# Editing a minibinder against a Ruminococcus rRNA methyltransferase

A surface that mixes oily, polar and charged groups poses a chemical problem: a binder has to cover the nonpolar parts without stranding hydrogen-bonding groups or crowding like charges together. The site considered here, on the 23S rRNA (guanine745-N1)-methyltransferase from Ruminococcus, offers aromatic rings, prolines, serines and basic side chains, many of them in loops.

Target sequence: MSVFICPVCGQKLDISGNSYICPNRHSFDRAKSGYVNLLLSKHMGKTVHGDNKLMVQARRNFLGKGYYKPLCDALCSAVTEHFTGGTIIDAGCGEGYYTDAIIEQLKQRDIAAEVCGIDISKAAVEYCAKLCRGAELAVASVFHIPVADSSCDMLVTLFAPYCGEEFRRVLKKGGVMIMAIPSADHLWELKQAVYDTPYKNEVKPYELEGFEFIRAQKVTYNMELTSSEDIMALFSMTPYYYRTGRDQQERLANLDSLSTKADFELLVYRNI

Starting binder, 77 residues: MKELKEMLKEFRYYFDMFENLSGWQELLANRYPKLLEEFSKEFGMSEDEVLDLDFREFIKLFEKLEKRVEEEEKKNE

Predicted starting complex, target first:
């Protein structure tokens, strides 16, 4: 029995061989890597593409070098602090860097879990499926999560679109949401290198409709980037890459090293 | 519905605040469908064509729209 519901009829999906099947005989092929695509073809004219293959590869390479490990460790600690078993969803799971770490942490703590994840990017989910063999994964939108009402004990979302209505819908009452956002000083030195007039991120009040705010944890540290490749990989993960001209980007590309601050807010909420 | 200027400001804040490059199409299509409609009209593109833009081109057009809205506000002062 799958954690996912049929995007056509809303009935629970069952896994039969290499297919996901609902009671109304809607069928979805399970990819060789193990994921299922639950985006409906009748919406192709309004298809949202998500991260492309190059963006996915750059993020994988950067994260694989451990530059965001302190955030990942803080996340895993927050998960085990608030999760005692059941179902956990990674909403916007990407390539599975955090999903894989969560699975490993839950195993080490002997916490029984059904781990699932969704992302709109087929390229990202394909890689995630190869990395996270213990997770049930789907290509889907966070605005239409193919999971039943009140079925998740925890939801994790890092740097992905926020849809409060869907997040509240899939979480059980009393379920916990963990969210990561950049804080004021995040990548300050990188911004100084590319912008003439850089300024800090605004961090708005933490309150979210329908959630009880539990706590915020700052995760702040310096990253020592020791190659132009790593500097440019980080840059390509940011909106600054798309908002700067060639001269600004060439100045950054000429750097052999950069010390820049990683500065995150890890936010914990309870579904009311 | 929200005024166009307010929708542009909210969309920019969300994008900058979350550093979420993969989410702009979903956000536009699902949370800001009126903004998508106005963008479509402004540049003579279908909504599907807007959502198929690469992100760099989208940002250029978004900034053009922001500037036009600011200029119209100044004329009405």
């Amino acid at each position: 029995m799958s954690v996912f519901i049929c995007p056509v009829c809303g009935q629970k999906l069952d896994i039969s061989g290499n297919s996901y099947i609902c009671p109304n005989r809607h069928s979805f092929d399970r990819a060789k890597s193990g994921y299922v695509n639950l985006l409906l073809s009748k919406h192709m004219g309004k298809t949202v593409h998500g991260d492309n293959k190059l963006m996915v590869q750059a993020r994988r390479n950067f994260l694989g070098k451990g530059y965001y490990k302190p955030l990942c460790d803080a996340l895993c600690s927050a998960v085990t602090e608030h999760f005692t078993g059941g179902t956990i969803i990674d909403a916007g799971c990407g390539e599975g860097y955090y999903t894989d770490a969560i699975i490993e942490q839950l195993k080490q703590r002997d916490i029984a879990a059904e781990v699932c994840g969704i992302d709109i990017s087929k390229a990202a989910v394909e890689y995630c499926a190869k990395l996270c063999r213990g997770a049930e994964l789907a290509v889907a939108s966070v605005f239409h999560i193919p999971v039943a009402d009140s079925s998740c004990d925890m939801l994790v979302t890092l740097f992905a679109p926020y849809c409060g209505e869907e997040f509240r819908r899939v979480l059980k009452k009393g379920g916990v949401m963990i969210m990561a956002i950049p804080s004021a000083d995040h990548l300050w030195e990188l911004k100084q290198a590319v912008y003439d007039t850089p300024y800090k991120n605004e961090v708005k009040p933490y309150e979210l409709e329908g959630f009880e705010f539990i706590r915020a944890q700052k995760v702040t540290y310096n990253m020592e980037l020791t190659s132009s490749e790593d500097i440019m990989a980080l840059f390509s993960m940011t909106p600054y890459y798309y908002r700067t001209g060639r001269d600004q980007q060439e100045r950054l590309a000429n750097l052999d090293s950069l010390s820049t601050k990683a500065d995150f807010e890890l936010l914990v909420y309870r579904n009311i | 519905m929200k005024e166009l200027k307010e929708m542009l400001k909210e969309f920019r804040y969300y994008f900058d605040m979350f550093e979420n490059l993969s989410g702009w199409q979903e956000l536009l299509a699902n949370r800001y469908p009126k903004l998508l409609e106005e963008f479509s009209k402004e540049f003579g593109m279908s909504e599907d064509e807007v959502l198929d833009l690469d992100f760099r081109e989208f940002i250029k057009l978004f900034e053009k729209l922001e500037k036009r809205v600011e200029e119209e506000e100044k004329k009405n002062e």

The structures and binding effects described here all came from a computer model's assessment of the interface, and none was measured.

In the starting model, the binder's first helix lay against target I181, P161 and P239, with binder D16 forming a salt bridge to target R243. A loop led into the second helix, which rested on target F143, while the fifth helix met target Y242. Each candidate was made from the best design so far, called the reference, and compared with it.

## Y14Q, L21F and S22E

Together, Y14Q, L21F and S22E were predicted to be helpful. In the first helix, binder Y14 had packed on target P161, whereas glutamine hydrogen-bonded to the backbone of target Y162. In the loop, F21 kept the leucine's contacts with target T238, P239 and Y242 but gave up target M55. Its neighbour at position 22 left target D51 to pack against and hydrogen-bond with target S121. Binder L27 also gained contact with target F143.

A flat ring plausibly suited the proline and tyrosine surface, and glutamate could reach farther than serine, but no edit could be credited individually. All three were carried into the new reference.

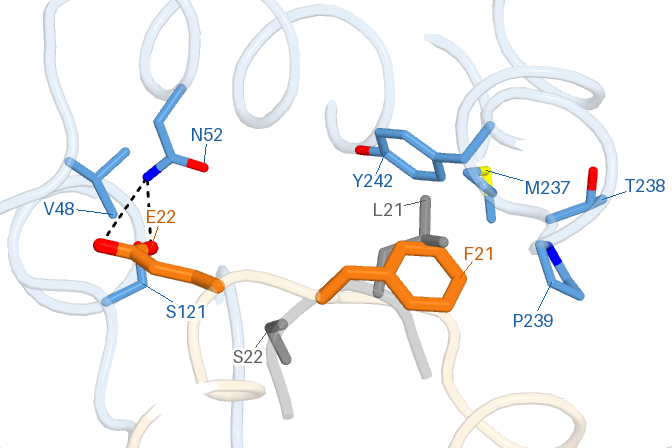
Binder edits L21F and S22E near target S121, T238, P239 and Y242, with old side chains in gray, new ones in orange and target residues in blue. Here and below, any dashes link polar atoms that lie close in one sampled model; the text counts only contacts that most of the models share.

## F18M

On its own, F18M was predicted to be helpful. The phenylalanine in the binder's loop had rested on target A160 and P161, and methionine packed on target F159 and P161. Farther away, binder I59 gained contact with target Y242. Methionine is nonpolar but flexible, so it may have followed this target loop more closely than a rigid ring could. M18 joined the reference.

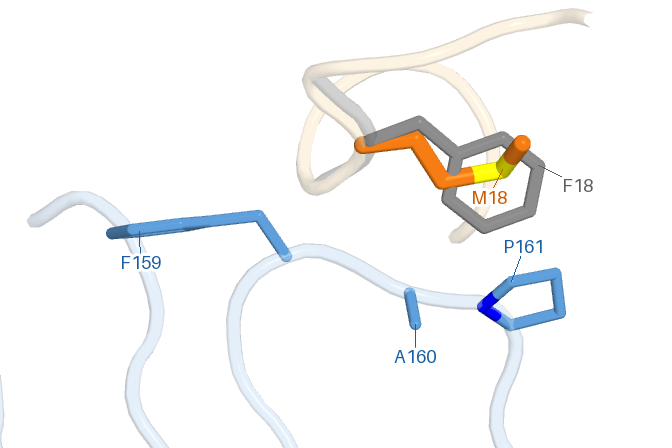
Binder edit F18M beside target F159, A160 and P161.

## Y13F, F21S and L27T

The combination of Y13F, F21S and L27T was predicted to be very harmful. Binder position 13 still packed on target K204 without its hydroxyl. Serine at 21, however, retained only target Y242, losing T238 and P239, and threonine at 27 hardly reached target F143, where leucine had packed. Binder E22 also came close to the like-charged target D119, and binder I59 lost target Y242.

Shrinking nonpolar side chains at separate patches probably uncovered too much surface, although each edit's share was unknown. The reference was kept.

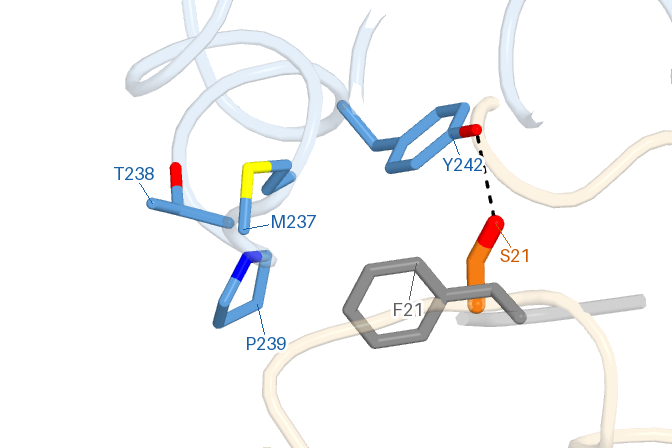
Binder edit F21S with target M237, T238, P239 and Y242.

## L51Y, F55G and I59S

Introducing L51Y, F55G and I59S gave a candidate in which the changes were predicted to be harmful. Neither residue at binder position 51 made steady contact with the target. In the fifth helix, glycine at 55 almost abandoned target Y242, while serine at 59 still touched it and added a hydrogen bond to its backbone.

Other contacts shifted too: binder F21 lost target T238 and P239, and binder E22 lost its hydrogen bond to target S121. New packing, including binder F15 on target Y242, apparently did not compensate. Removing a ring and placing glycine in a helix may both have cost something. The edits were dropped.

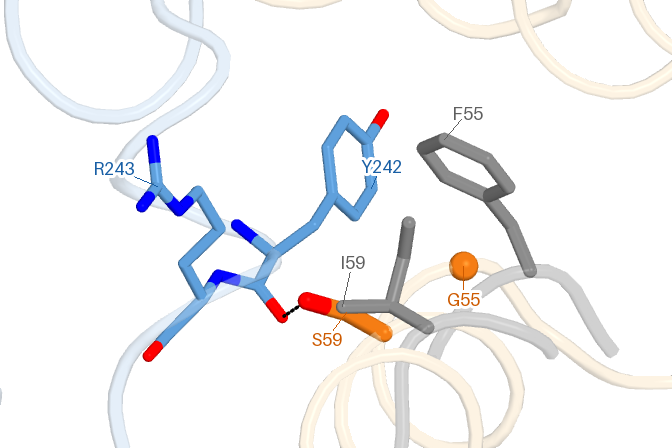
Binder edits F55G and I59S beside target Y242 and R243.

## F21H

The single edit F21H was predicted to be harmful. Histidine contacted the same target residues as phenylalanine: T238, P239 and Y242. Elsewhere, binder D16 gained packing on target P239, and binder E19 lost a hydrogen bond to target Y68.

Having the same neighbours does not make two rings equivalent. Histidine is smaller and more polar, and burying its nitrogens without partners is costly. A preference for nonpolar bulk here would also fit the earlier serine candidate. F21 stayed.

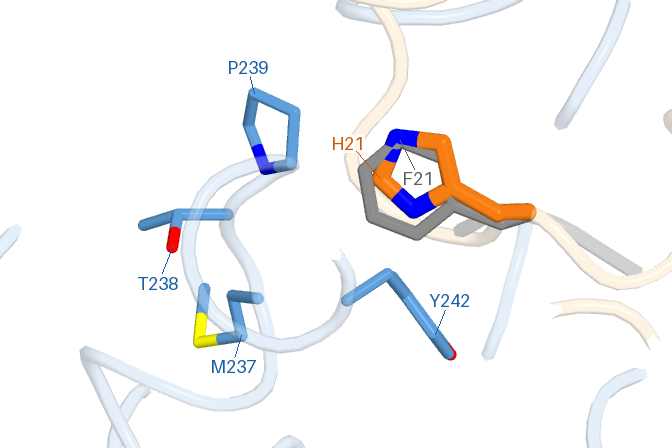
Binder edit F21H against target M237, T238, P239 and Y242.

## R12A, Y13F and I59T

As a group, R12A, Y13F and I59T were predicted to be harmful. Binder R12 had packed on target R243 despite their shared positive charge, and alanine removed the repulsion along with most of the contact. F13 kept target K204, while T59 touched both target Y242 and R243. Hydrogen bonds from binder E19 to target Y68 and from binder E26 to target S141 disappeared.

The arginine's packing may have been worth its electrostatic cost, but the accompanying edits left that unresolved. The reference did not change.

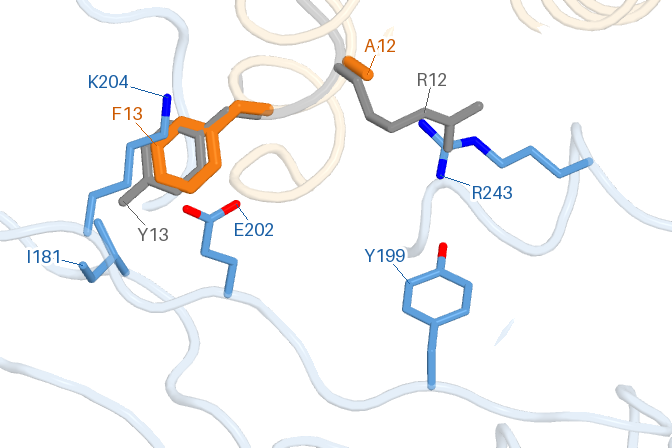
Binder edits R12A and Y13F with target I181, Y199, E202, K204 and R243.

## F15I

F15I, in the first helix, was predicted to be helpful. Binder F15 had packed on target P239 and R243, which isoleucine only grazed, and binder E26 gained packing on target S141. These contacts did not readily explain the improvement. One possibility is that the smaller side chain let the rest of the binder settle more comfortably. I15 was carried forward.

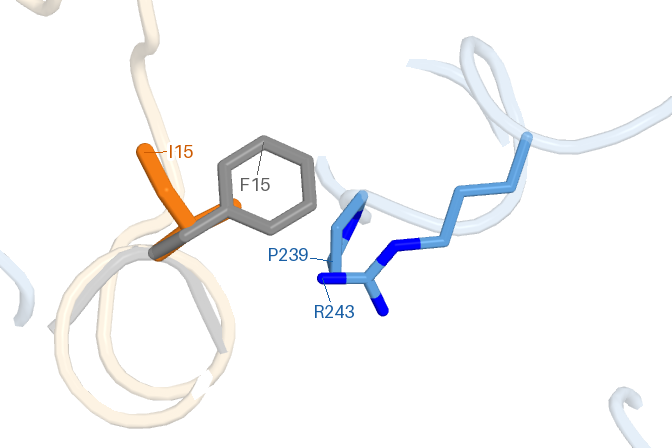
Binder edit F15I near target P239 and R243.

## E22Q

Swapping an acid for its amide, E22Q was predicted to be harmful. By now binder E22 packed on target M44, N52 and S121 and hydrogen-bonded to the latter two. Glutamine kept those bonds but lost target M44, and binder E26 lost its packing on target S141.

The two side chains are nearly the same size, which suggests that charge mattered. A carboxylate is a stronger hydrogen-bond acceptor and might also benefit from nearby target K122, although no salt bridge was seen. E22 was retained.

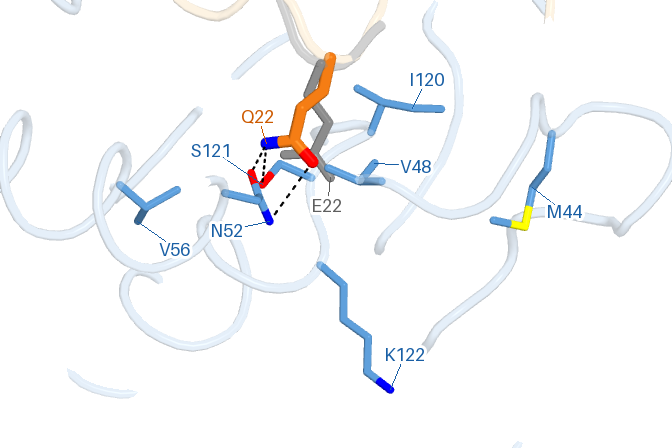
Binder edit E22Q among target M44, N52, S121 and K122.

## E10W, R12W and F55Y

E10W, R12W and F55Y were jointly predicted to be very harmful. Binder E10 had formed a salt bridge with target K204, on which tryptophan could only pack. W12 rested on target P239 and R243, and Y55 kept the contact with target Y242. Binder D16 lost its salt bridge to target R243, and binder E19 its hydrogen bond to target Y68.

Despite some new contacts, the first helix had traded charge pairing for aromatic bulk, probably a poor exchange opposite basic residues. None of the edits was kept.

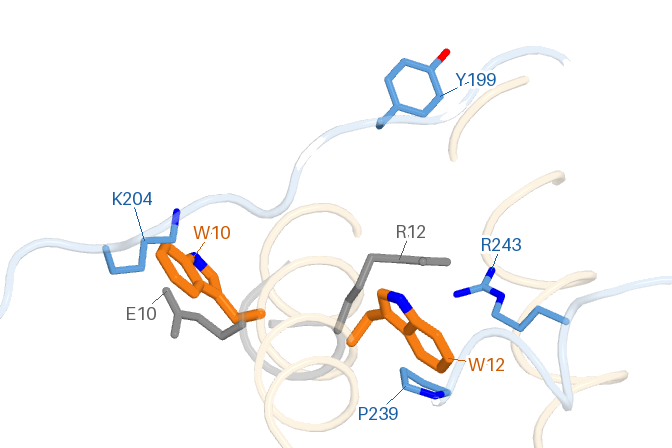
Binder edits E10W and R12W with target Y199, K204, P239 and R243.

## G23R

In the loop, G23R was predicted to be harmful. Binder G23 had scarcely touched target I120. Arginine packed on it, while binder I59 lost target Y242. Glycine permits backbone angles that other residues disfavour, so the loop may have needed that freedom more than an extra contact, particularly one that brought a charge toward a nonpolar residue. The reference kept its glycine.

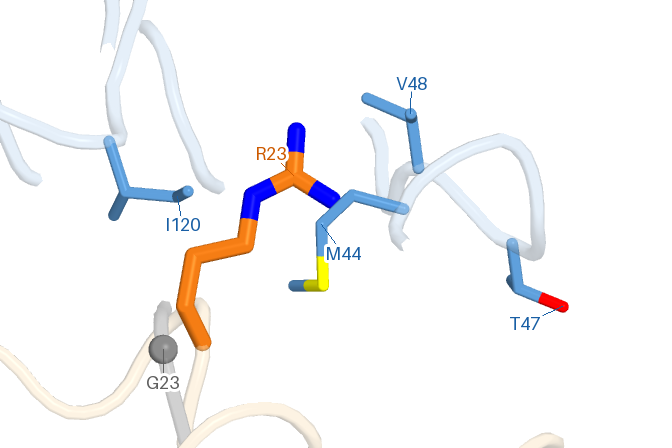
Binder edit G23R near target M44, T47, V48 and I120.

## M17N, D52N and E63D

Taken together, M17N, D52N and E63D were predicted to be harmless, with no clear gain. Binder N17 packed on target I181 and P182, as methionine had. Binder position 52 lost its salt bridge to target K46, while D63 formed one with target R243, which E63 had barely reached. Binder Q14 gained a hydrogen bond to the backbone of target Y162 as binder R31 lost its own. These gains and losses may have cancelled, and the reference stood.

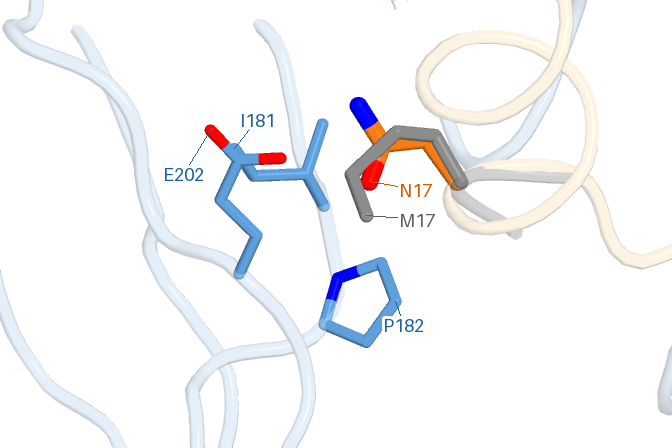
Binder edit M17N beside target I181, P182 and E202.

## M17N, E19M and E26P

The set M17N, E19M and E26P was predicted to be harmless, performing about as well as the reference. Binder N17 again kept target I181 and P182. M19 preserved the backbone-to-backbone hydrogen bond with target F159 and replaced the side-chain bond to target Y68 with packing on target Y68 and M237. Binder P26 gave up hydrogen bonds to target S41 and S141 but still packed on target I120 and F143.

Those side-chain hydrogen bonds therefore seemed replaceable, at least in this combination, which cautions against blaming earlier setbacks on their loss alone. The edits were not adopted.

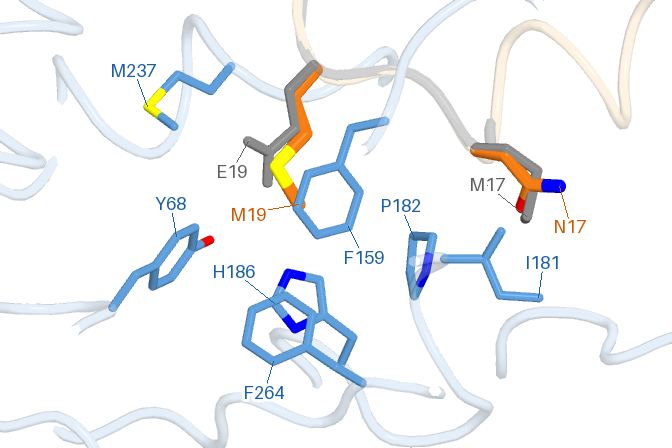
Binder edits M17N and E19M with target Y68, F159, I181, P182 and M237.

## E19Y

E19Y alone was predicted to be very harmful. Tyrosine kept the backbone bond to target F159, packed on target F159 and M237, and hydrogen-bonded to target H186 instead of Y68. However, binder M18 lost target F159, binder E26 its packing on target S141, and binder I59 its contact with target Y242.

Since methionine had been tolerated in the preceding combination, losing the charge was unlikely to be the whole cause. More probably, the bulky, rigid ring displaced the loop. E19 remained.

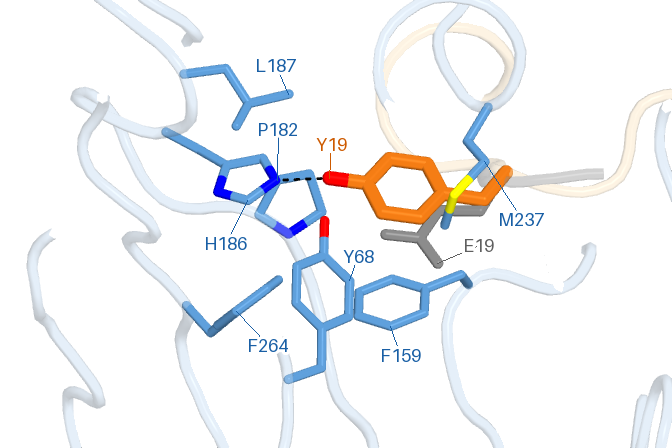
Binder edit E19Y among target Y68, F159, H186 and M237.

## E22L, L27F and R31L

Combining E22L, L27F and R31L was predicted to be very harmful. Binder L22 still touched target S121 but lost target M44 and the hydrogen bonds to target N52 and S121. Binder F27 and L31 both stayed on target F143, though leucine could not reproduce the arginine's bond to the backbone of target Y162. Binder E26 and D52 also lost packing.

Stripping polar partners from the target probably contributed, consistent with the sensitivity of position 22 to glutamine, but the effects could not be separated. The candidate was set aside.

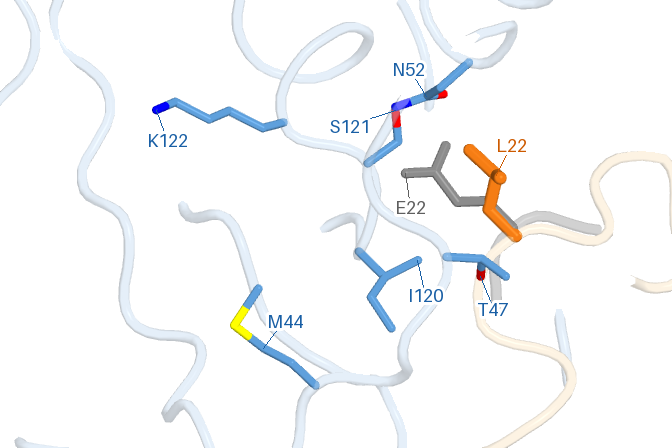
Binder edit E22L near target M44, N52, S121 and K122.

## D48E

D48E was predicted to be harmless, leaving the design essentially level with the reference. In the fourth helix, binder D48 had only brushed target H43, and glutamate made no steady contact. Lengthening an acid at the rim apparently mattered little, and D48 was kept.

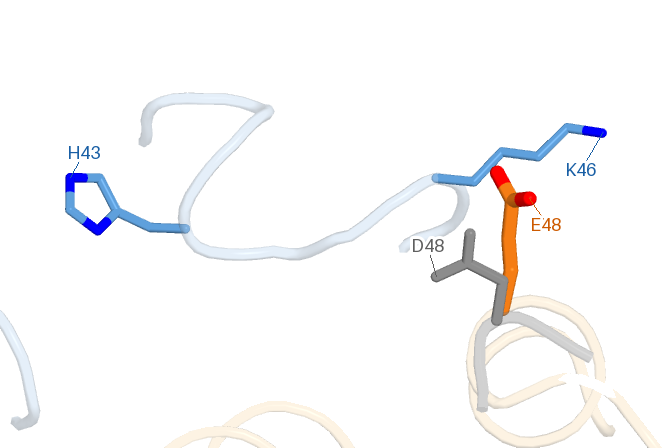
Binder edit D48E near target H43 and K46.

## The resulting design and what the target wants

The best design was the reference established by F15I, carrying Y14Q, F15I, F18M, L21F and S22E. It was predicted to be far better than the starting binder, and its interface was modelled with confidence.

Final binder sequence: MKELKEMLKEFRYQIDMMENFEGWQELLANRYPKLLEEFSKEFGMSEDEVLDLDFREFIKLFEKLEKRVEEEEKKNE

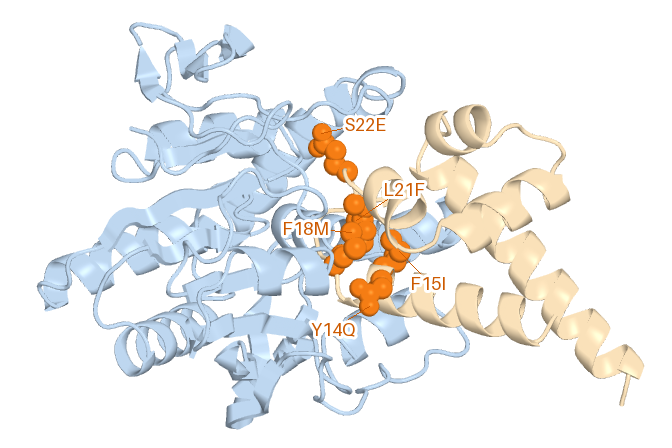
The whole final complex, with the target in pale blue, the binder in pale orange and side chains that differ from the start as orange spheres.

The clearest preferences lay in and just before the binder's central loop. The predictions favour flexible, nonpolar methionine at 18 against target F159 to P161, phenylalanine at 21 on target T238, P239 and Y242, and glutamate at 22 bonding to target N52 and S121. They also favour glycine over arginine at 23 and isoleucine over phenylalanine at 15. At 19, they favour a flexible side chain, with the backbone paired to target F159.

Evidence for the surrounding positions came from grouped edits and was less certain. It favours keeping binder L27 and R31 on target F143, binder F55 and I59 on target Y242, and the acids E10 and D16 opposite target K204 and R243. Binder positions 17, 26 and 48 appeared more forgiving.

The predictions argue against a small or polar residue at binder position 21, an uncharged one at 22, tyrosine at 19, and probably aromatic bulk in place of the first helix's charged residues. Throughout, a new contact was a poor guide unless the rest of the interface held its place.